# A nanobody on a RusA-family endonuclease: a case study in recognition

The target is a RusA family crossover junction endodeoxyribonuclease from the Bacillus cereus group, possibly one domain of it.

Target sequence: MVRHFVVPGRAQAKQRPRLYRGVAYTPQATKDYEAKMRNEYVEAYENEDPLQGDLTVTVRVYFNKKNHGDLDNYVKTLDGLNKVAWVDDKQIKEIHAFLVIDKTVEERMEITISPLQ

Starting nanobody, numbered sequentially along the chain: QVQLVETGGGLVQAGGSLRLSCAASGRGVSRLPIAWFRQAPGTEREFVALIYDFGVTEYADSVKGRFVISRDNDKNMAYLQMNSLKSEDTAIYYCGALDPSNRKGPRSRGAKYYWGQGTQVTVSS

Folding the sequences together gives this model.
Amino acid sequence: MVRHFVVPGRAQAKQRPRLYRGVAYTPQATKDYEAKMRNEYVEAYENEDPLQGDLTVTVRVYFNKKNHGDLDNYVKTLDGLNKVAWVDDKQIKEIHAFLVIDKTVEERMEITISPLQ
Amino acid sequence: QVQLVETGGGLVQAGGSLRLSCAASGRGVSRLPIAWFRQAPGTEREFVALIYDFGVTEYADSVKGRFVISRDNDKNMAYLQMNSLKSEDTAIYYCGALDPSNRKGPRSRGAKYYWGQGTQVTVSS
């Protein structure tokens, strides 16, 4: 079973957990983007069970300017799909990730989830 | 602007084969998923097959093992090889490129595509 969805708008790179009075927390921008990603996934696949078995994830991140962050930090936002699109992050055995920089594109993240081949 | 043009439709006897072609044009179209949907008179447009630019495919259960979708990203072409045709396959076949603004699953009837005009396939007994 293949699933494909889009998170519209400029992607937010996953920020490292920060310390506040000795307690680790996730910055709000990271939480907000992961929630947006979950919402877009659910809009596309309402009432679908989390995917079972080993998975490949293909990610394309579109920017219309060269001021983007590092690709690996955009990929880490997939953590927001744990227990939503799949049962456990360990199911992800293969990730293919791409930056597309083109001044004519709508900024977005495209995500395709497929069985591992 | 994305445009798609289907060719290859026609009349064919049951059990026969037909190959549809889809010529796509427009900036970025080589990265978009390409699908075939079909619509018979008095019915809703239904999903047939889908191919992503990286080669992963999906098929409707009704056509699995009989139809093969393929694409040539260098030429911006997609193809639907239809084998073992049945009268139930009679429909207008539409080629589509998935609109990046689409918010539904790509196989969903409500999914947003740039559509071609369609090509008629008629399977006679």

The structures and binding changes described here are a computational model's predictions, not laboratory observations.

## CDR2 over V2, H4, T58 and T112

The first mutant carried two substitutions in CDR2 of the starting design, F54S and E58N. Predicted affinity for the target: much worsened. In the reference, F54 packed against the target's T58 and T112, while E58 lay against its V2. The model offered no reliable placement for the mutant, so its new contacts are unknown. Serine is much smaller than phenylalanine and asparagine lacks glutamate's charge; either loss may have mattered. The starting design remained the reference.

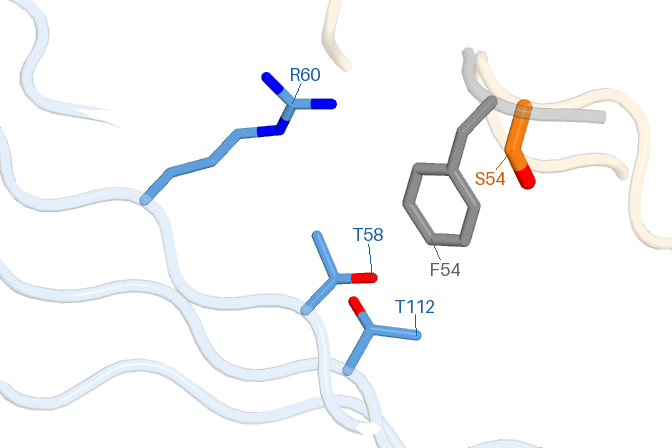
F54S in CDR2, with the old side chain in gray, the new one in orange and the target's T58, R60 and T112 in blue. Dashes in these pictures mark polar contacts in a single prediction; only those that persist from model to model count as bonds in the text.

Y52R, also in CDR2, was tried alone. Swapping it in was predicted to leave the nanobody a much weaker binder of the target. Y52 had rested on the target's V2, H4 and T112. Arginine exchanges an aromatic ring for a flexible, charged chain, which probably suits this largely uncharged patch poorly, although the mutant's own pose was too uncertain to read. The reference did not change.

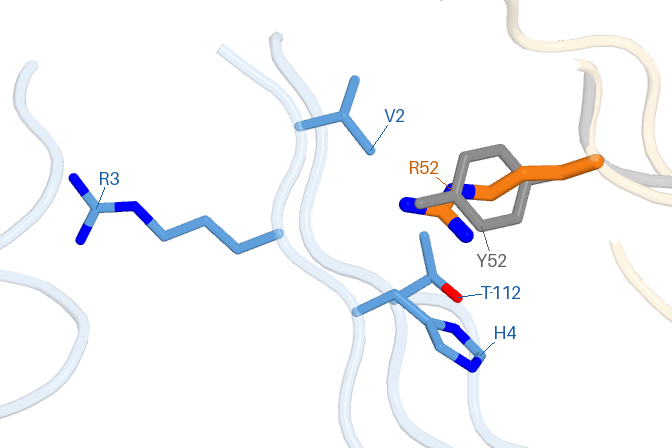
Y52R laid onto the reference pose, beside the target's V2, R3, H4 and T112.

## CDR1 beside R60, Y62, V100 and D102

The next mutant combined R31Q in CDR1, F54W in CDR2 and L98A in CDR3. With these substitutions, the nanobody was predicted to bind the target much less tightly. R31 had packed on the target's Y62 and V100, F54 on T58 and T112, and L98 had only grazed H4. No trustworthy pose emerged, and three simultaneous changes cannot be separated. All were set aside.

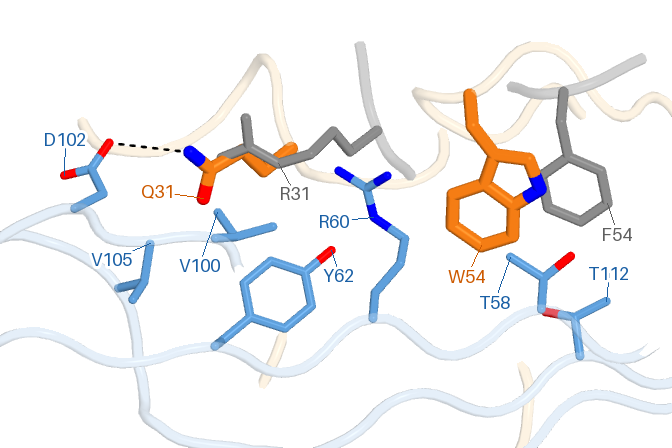
R31Q and F54W, with the target's T58, R60, Y62, V100, D102, V105 and T112.

G28L and R31L then placed two leucines in CDR1. Against the target, this mutant was predicted to perform better than the reference. G28 had made no steady contact; L28 packed on the target's D102. R31 had covered Y62 and V100, and L31 covered both and reached R60 as well. An uncharged, greasy side chain plausibly suits Y62 and V100 better than arginine does, and it removes a positive charge from the neighborhood of R60. The share owed to each leucine was not resolved. Both were carried forward in the new reference.

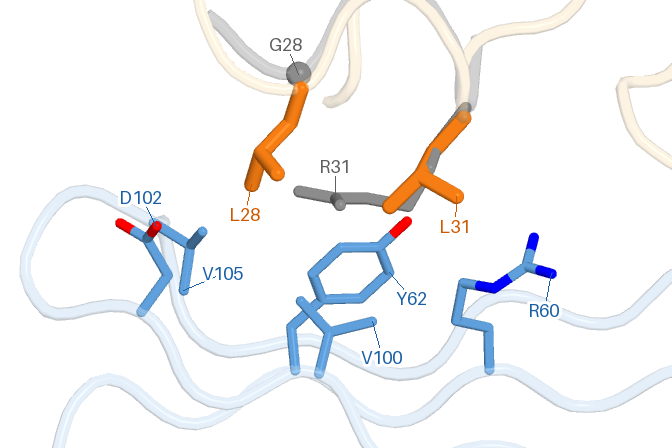
G28L and R31L, with the target's R60, Y62, V100, D102 and V105.

L28F in CDR1 was paired with D53N in CDR2. Introducing the pair was predicted to lower binding to the target severely. L28 had packed on D102, and D53 had formed a salt bridge with the target's R60. Asparagine is uncharged and cannot keep that salt bridge, a likely part of the loss, but the effect of L28F remained hidden, and the mutant's pose was not dependable. L28 and D53 stayed in the reference.

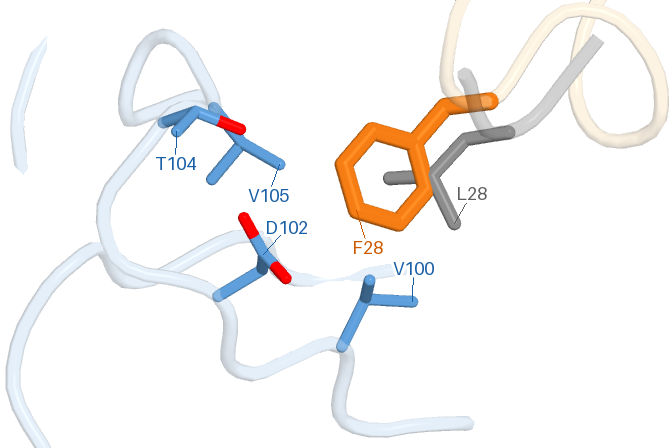
L28F, with the target's V100, D102, T104 and V105.

## CDR2 and CDR3 around V2 and H4

The following mutant joined E58R in CDR2 to L98D and P106Y in CDR3. If the nanobody was edited this way, it was predicted to bind the target far less strongly. In the reference, E58 packed on V2, P106 packed on H4, and L98 touched H4 lightly. E58R reversed a charge and L98D introduced one; either could have disturbed the fit, but the model settled on no clear arrangement and the blame cannot be divided. The reference was kept.

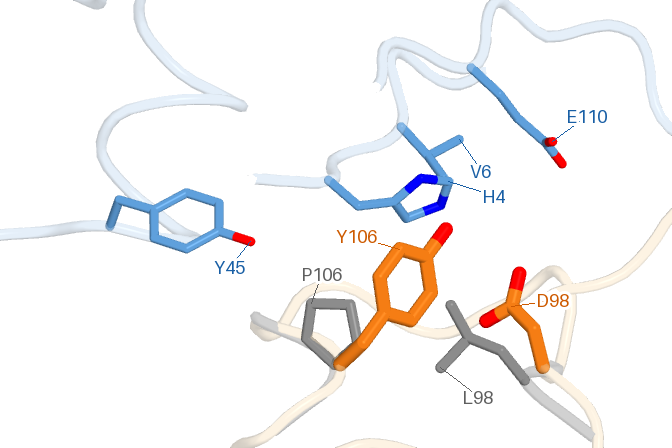
L98D and P106Y laid onto the reference pose, near the target's H4, V6, Y45 and E110.

Y52F removed a single hydroxyl group from CDR2. Predicted affinity for the target: improved. F52 held the same three target residues as Y52 had, namely V2, H4 and T112, and the side chain of E58 gained a hydrogen bond to the backbone of V2. The tyrosine's hydroxyl had no recorded hydrogen bond to the target, so burying it may have carried a cost that phenylalanine avoided. F52 joined L28 and L31 in the new reference.

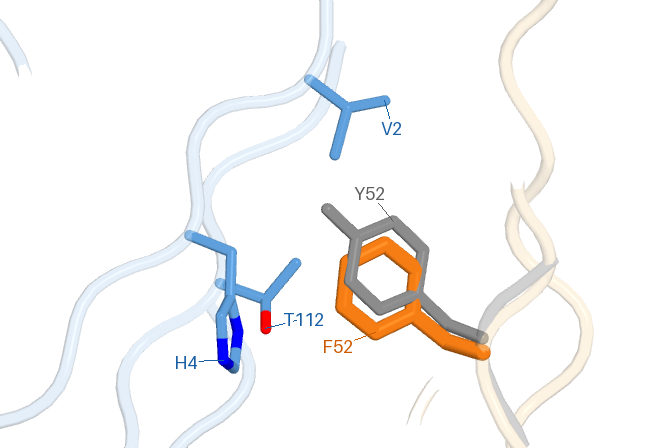
Y52F, with the target's V2, H4 and T112.

F52V in CDR2 and P106R in CDR3 were introduced together. Swapping them in was predicted to leave a much weaker binder of the target. F52 had spanned V2, H4 and T112, and P106 had packed on H4. Valine is smaller than phenylalanine and has no ring, so it probably covered less of that patch. P106R added a charge whose effect could not be isolated, and the predicted pose was too unsure to help. Neither substitution was retained.

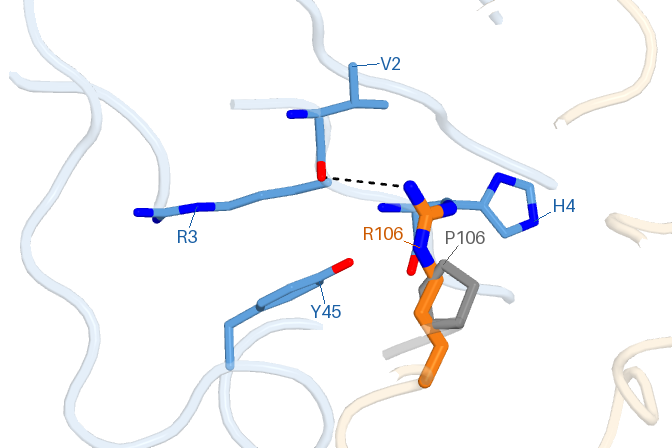
P106R, with the target's V2, R3, H4 and Y45.

## The three loops from R60 to E48

L31Q in CDR1 came with G105R in CDR3. With both, the nanobody was predicted to bind the target less tightly. Q31 exchanged the packing of L31 on R60, Y62 and V100 for a hydrogen bond to Y62. R105, replacing a glycine that had only brushed H4, A44 and Y45, gained much: side-chain hydrogen bonds to the backbones of A44 and E46, a salt bridge with E48, and packing on Y45 and E48. R103 also packed on P8, while E58 lost its hydrogen bond to V2. The new polar contacts evidently did not make up for what was lost, perhaps including the apolar cover from L31. The reference stood.

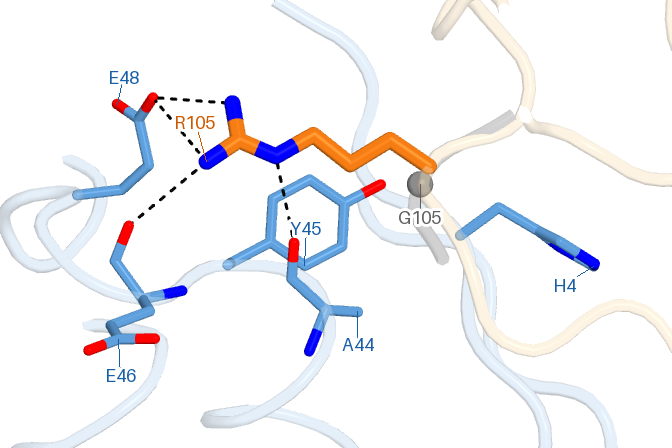
G105R, with the target's H4, A44, Y45, E46 and E48.

Another mutant held R27N in CDR1, D53R in CDR2 and P106S in CDR3. Against the target, it was predicted to perform far worse than the reference. R27 had formed a salt bridge with D102 and a hydrogen bond to T104, D53 had paired with R60, and P106 had packed on H4. R27N gave up a positive charge opposite D102, and D53R set a positive charge opposite the positive R60, so lost or reversed charge pairing is a reasonable explanation. The pose itself was not resolved, and the reference was unchanged.

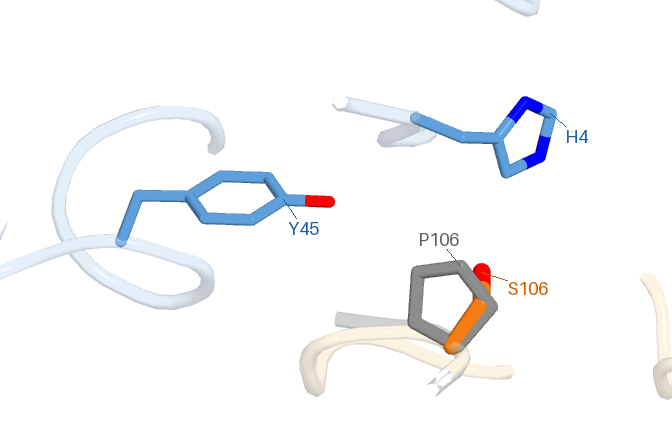
P106S laid onto the reference pose, beside the target's H4 and Y45.

F52A and E58R both altered CDR2. Introducing them was predicted to lower binding to the target greatly. F52 had packed on V2, H4 and T112, and E58 had both packed on V2 and hydrogen-bonded to its backbone. Alanine leaves little side chain to cover the patch, and arginine reverses glutamate's charge. Which change cost more is unknown, as no firm pose was obtained. F52 and E58 were kept.

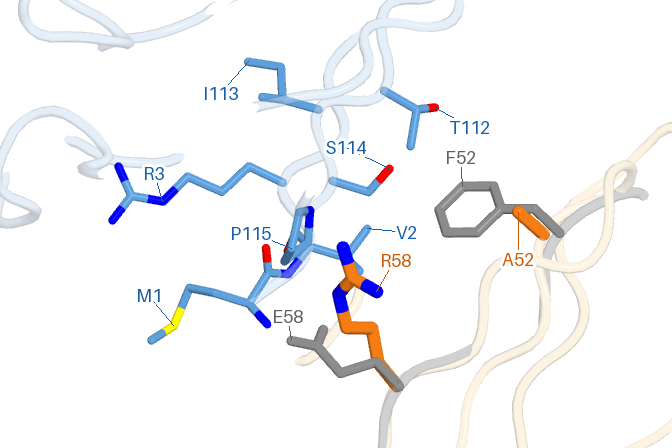
F52A and E58R laid onto the reference pose, near the target's M1, V2, R3, T112, I113, S114 and P115.

L31S tested CDR1 position 31 alone. If the nanobody was edited by L31S, it was predicted to bind the target less strongly. L31 had packed on R60, Y62 and V100; S31 made only faint contact with R60 and Y62. Serine is small and polar, so the loss of apolar packing is the likely cause. L31 remained in the reference.

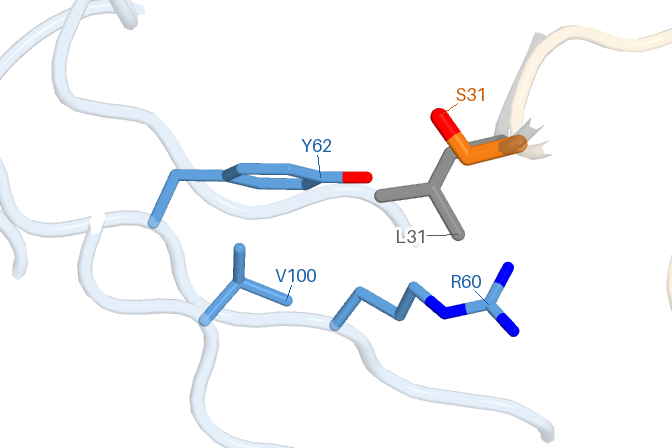
L31S, with the target's R60, Y62 and V100.

## Positions at the margin of the contact

I34M changed a CDR1 residue that had no steady contact with the target. Predicted affinity for the target: maintained. M34 made no steady contact either, and exchanging one apolar side chain for another probably disturbed little. The substitution was not carried forward.

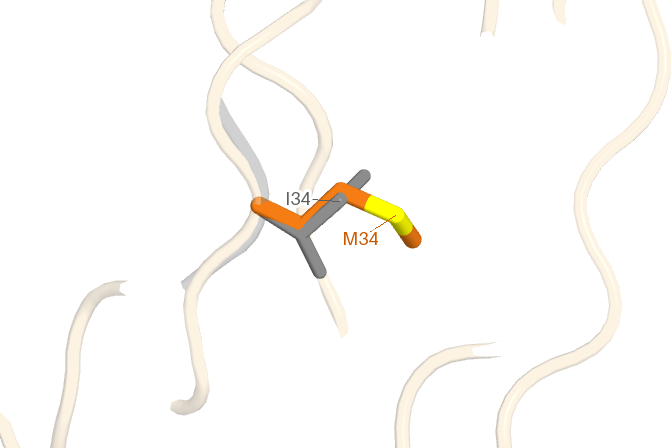
I34M, with no target residue close enough to be drawn.

R107E reversed a charge in CDR3. Swapping it in was predicted to leave an equally good binder of the target. R107 had made no steady contact, and E107 only skimmed Y45, which fits the small effect. The reference kept R107.

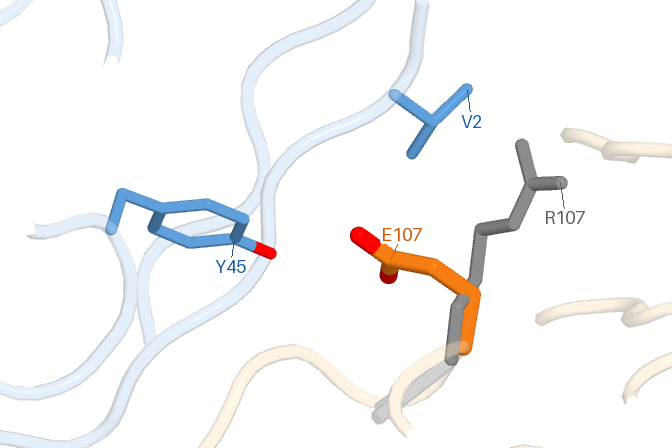
R107E, with the target's V2 and Y45.

E58D in CDR2 was next combined with N102S and R107E in CDR3. With all three, the nanobody was predicted to bind the target more tightly. D58 preserved both the packing on V2 and the hydrogen bond to its backbone. S102 lost a slight touch on V6, and E107 lightly met V2. Elsewhere, R103 packed on E43, and K104 gained a salt bridge with E43 and a side-chain hydrogen bond to its backbone. These added contacts between basic residues and an acidic one may explain the gain. R107E alone had changed little, so it does not account for the improvement by itself; E58D and N102S were not separated. All three entered the new reference.

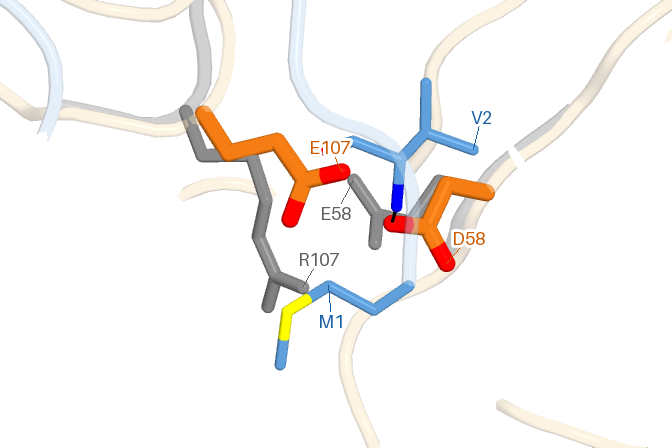
E58D and R107E, with the target's M1 and V2.

## H4, Y45 and V100 beneath the loops

F52L kept an apolar residue in CDR2 but removed its ring. Against the target, this mutant was predicted to perform worse than the reference. F52 had packed on V2, H4 and T112, whereas L52 made only marginal contact with all three. P33 newly packed on H4, without making up the difference. The loss of the broad aromatic ring is the probable reason. F52 was retained.

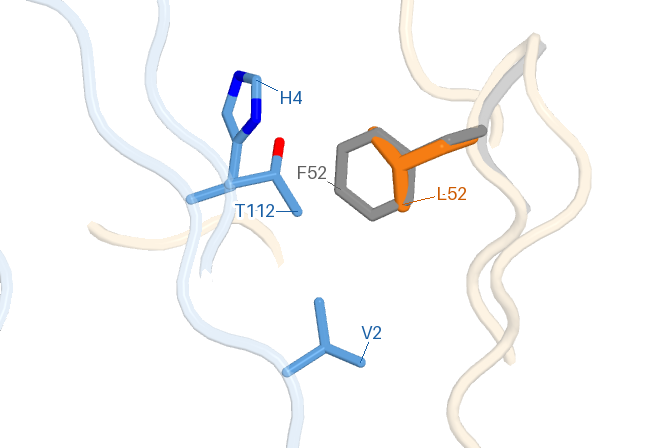
F52L, with the target's V2, H4 and T112.

G105A added one methyl group in CDR3. Introducing it was predicted to leave binding to the target intact. G105 had only brushed H4, A44 and Y45; A105 packed on Y45, but K104 lost its hydrogen bond to the backbone of E43. The gain and the loss may have offset each other. G105 stayed.

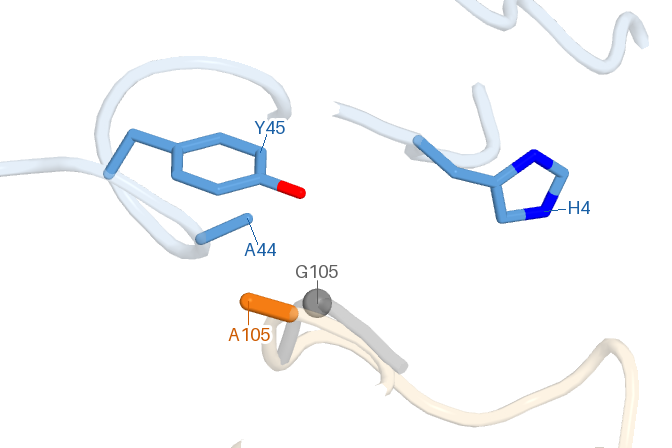
G105A, with the target's H4, A44 and Y45.

L31F put an aromatic ring into CDR1. If the nanobody was edited this way, it was predicted to bind the target just as strongly. L31 had packed on Y62 and V100, and F31 packed on R60 and V100. Both side chains are large and apolar, which probably explains their equivalence. The reference kept L31.

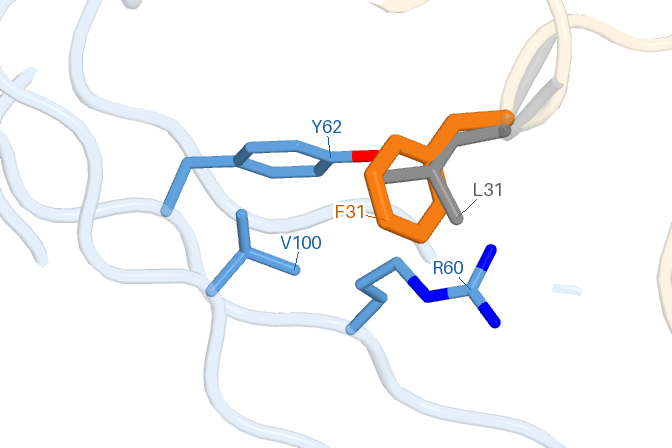
L31F, with the target's R60, Y62 and V100.

## The assembled interface

The best design overall was therefore the mutant that had added E58D, N102S and R107E to G28L, R31L and Y52F. It was predicted to bind far better than the starting nanobody.

Final nanobody sequence: QVQLVETGGGLVQAGGSLRLSCAASGRLVSLLPIAWFRQAPGTEREFVALIFDFGVTDYADSVKGRFVISRDNDKNMAYLQMNSLKSEDTAIYYCGALDPSSRKGPESRGAKYYWGQGTQVTVSS

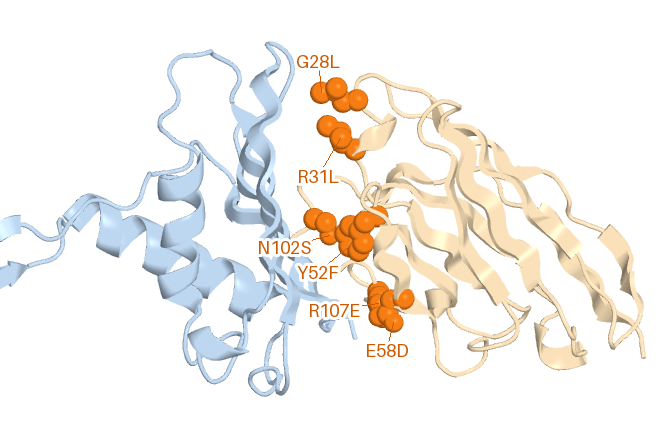
The whole final complex, with the target in pale blue, the nanobody in pale orange and the side chains that differ from the start as orange spheres.

## What this target wants from a binder

The predictions favor an aromatic, uncharged residue at binder position 52, over the target's V2, H4 and T112. Phenylalanine surpassed tyrosine, while leucine and arginine each fell short alone. Position 31 favors a large apolar side chain against Y62 and V100: leucine and phenylalanine were equivalent, and serine was poorer.

Charge should match the target. The interface pairs R27 with D102, D53 with R60, and R103 and K104 with the acidic E40 and E43. Replacements at 27 and 53 were predicted to be costly, though always alongside other changes; 103 and 104 were never altered. An acidic residue at 58 suits V2 and its backbone, with aspartate part of the best design and arginine or asparagine present only in failing combinations.

F54, L98 and P106 are best left alone, with less certainty, because every replacement there was tested in company. The benefit of L28 is likewise unisolated. Positions 34, 105 and 107 tolerated a modest change or, at 107, even a charge reversal, but the larger G105R appeared in a weaker mutant despite its many new contacts. The predictions therefore advise against polar residues at 31, the loss of the ring at 52, and judging a substitution by the number of contacts it adds.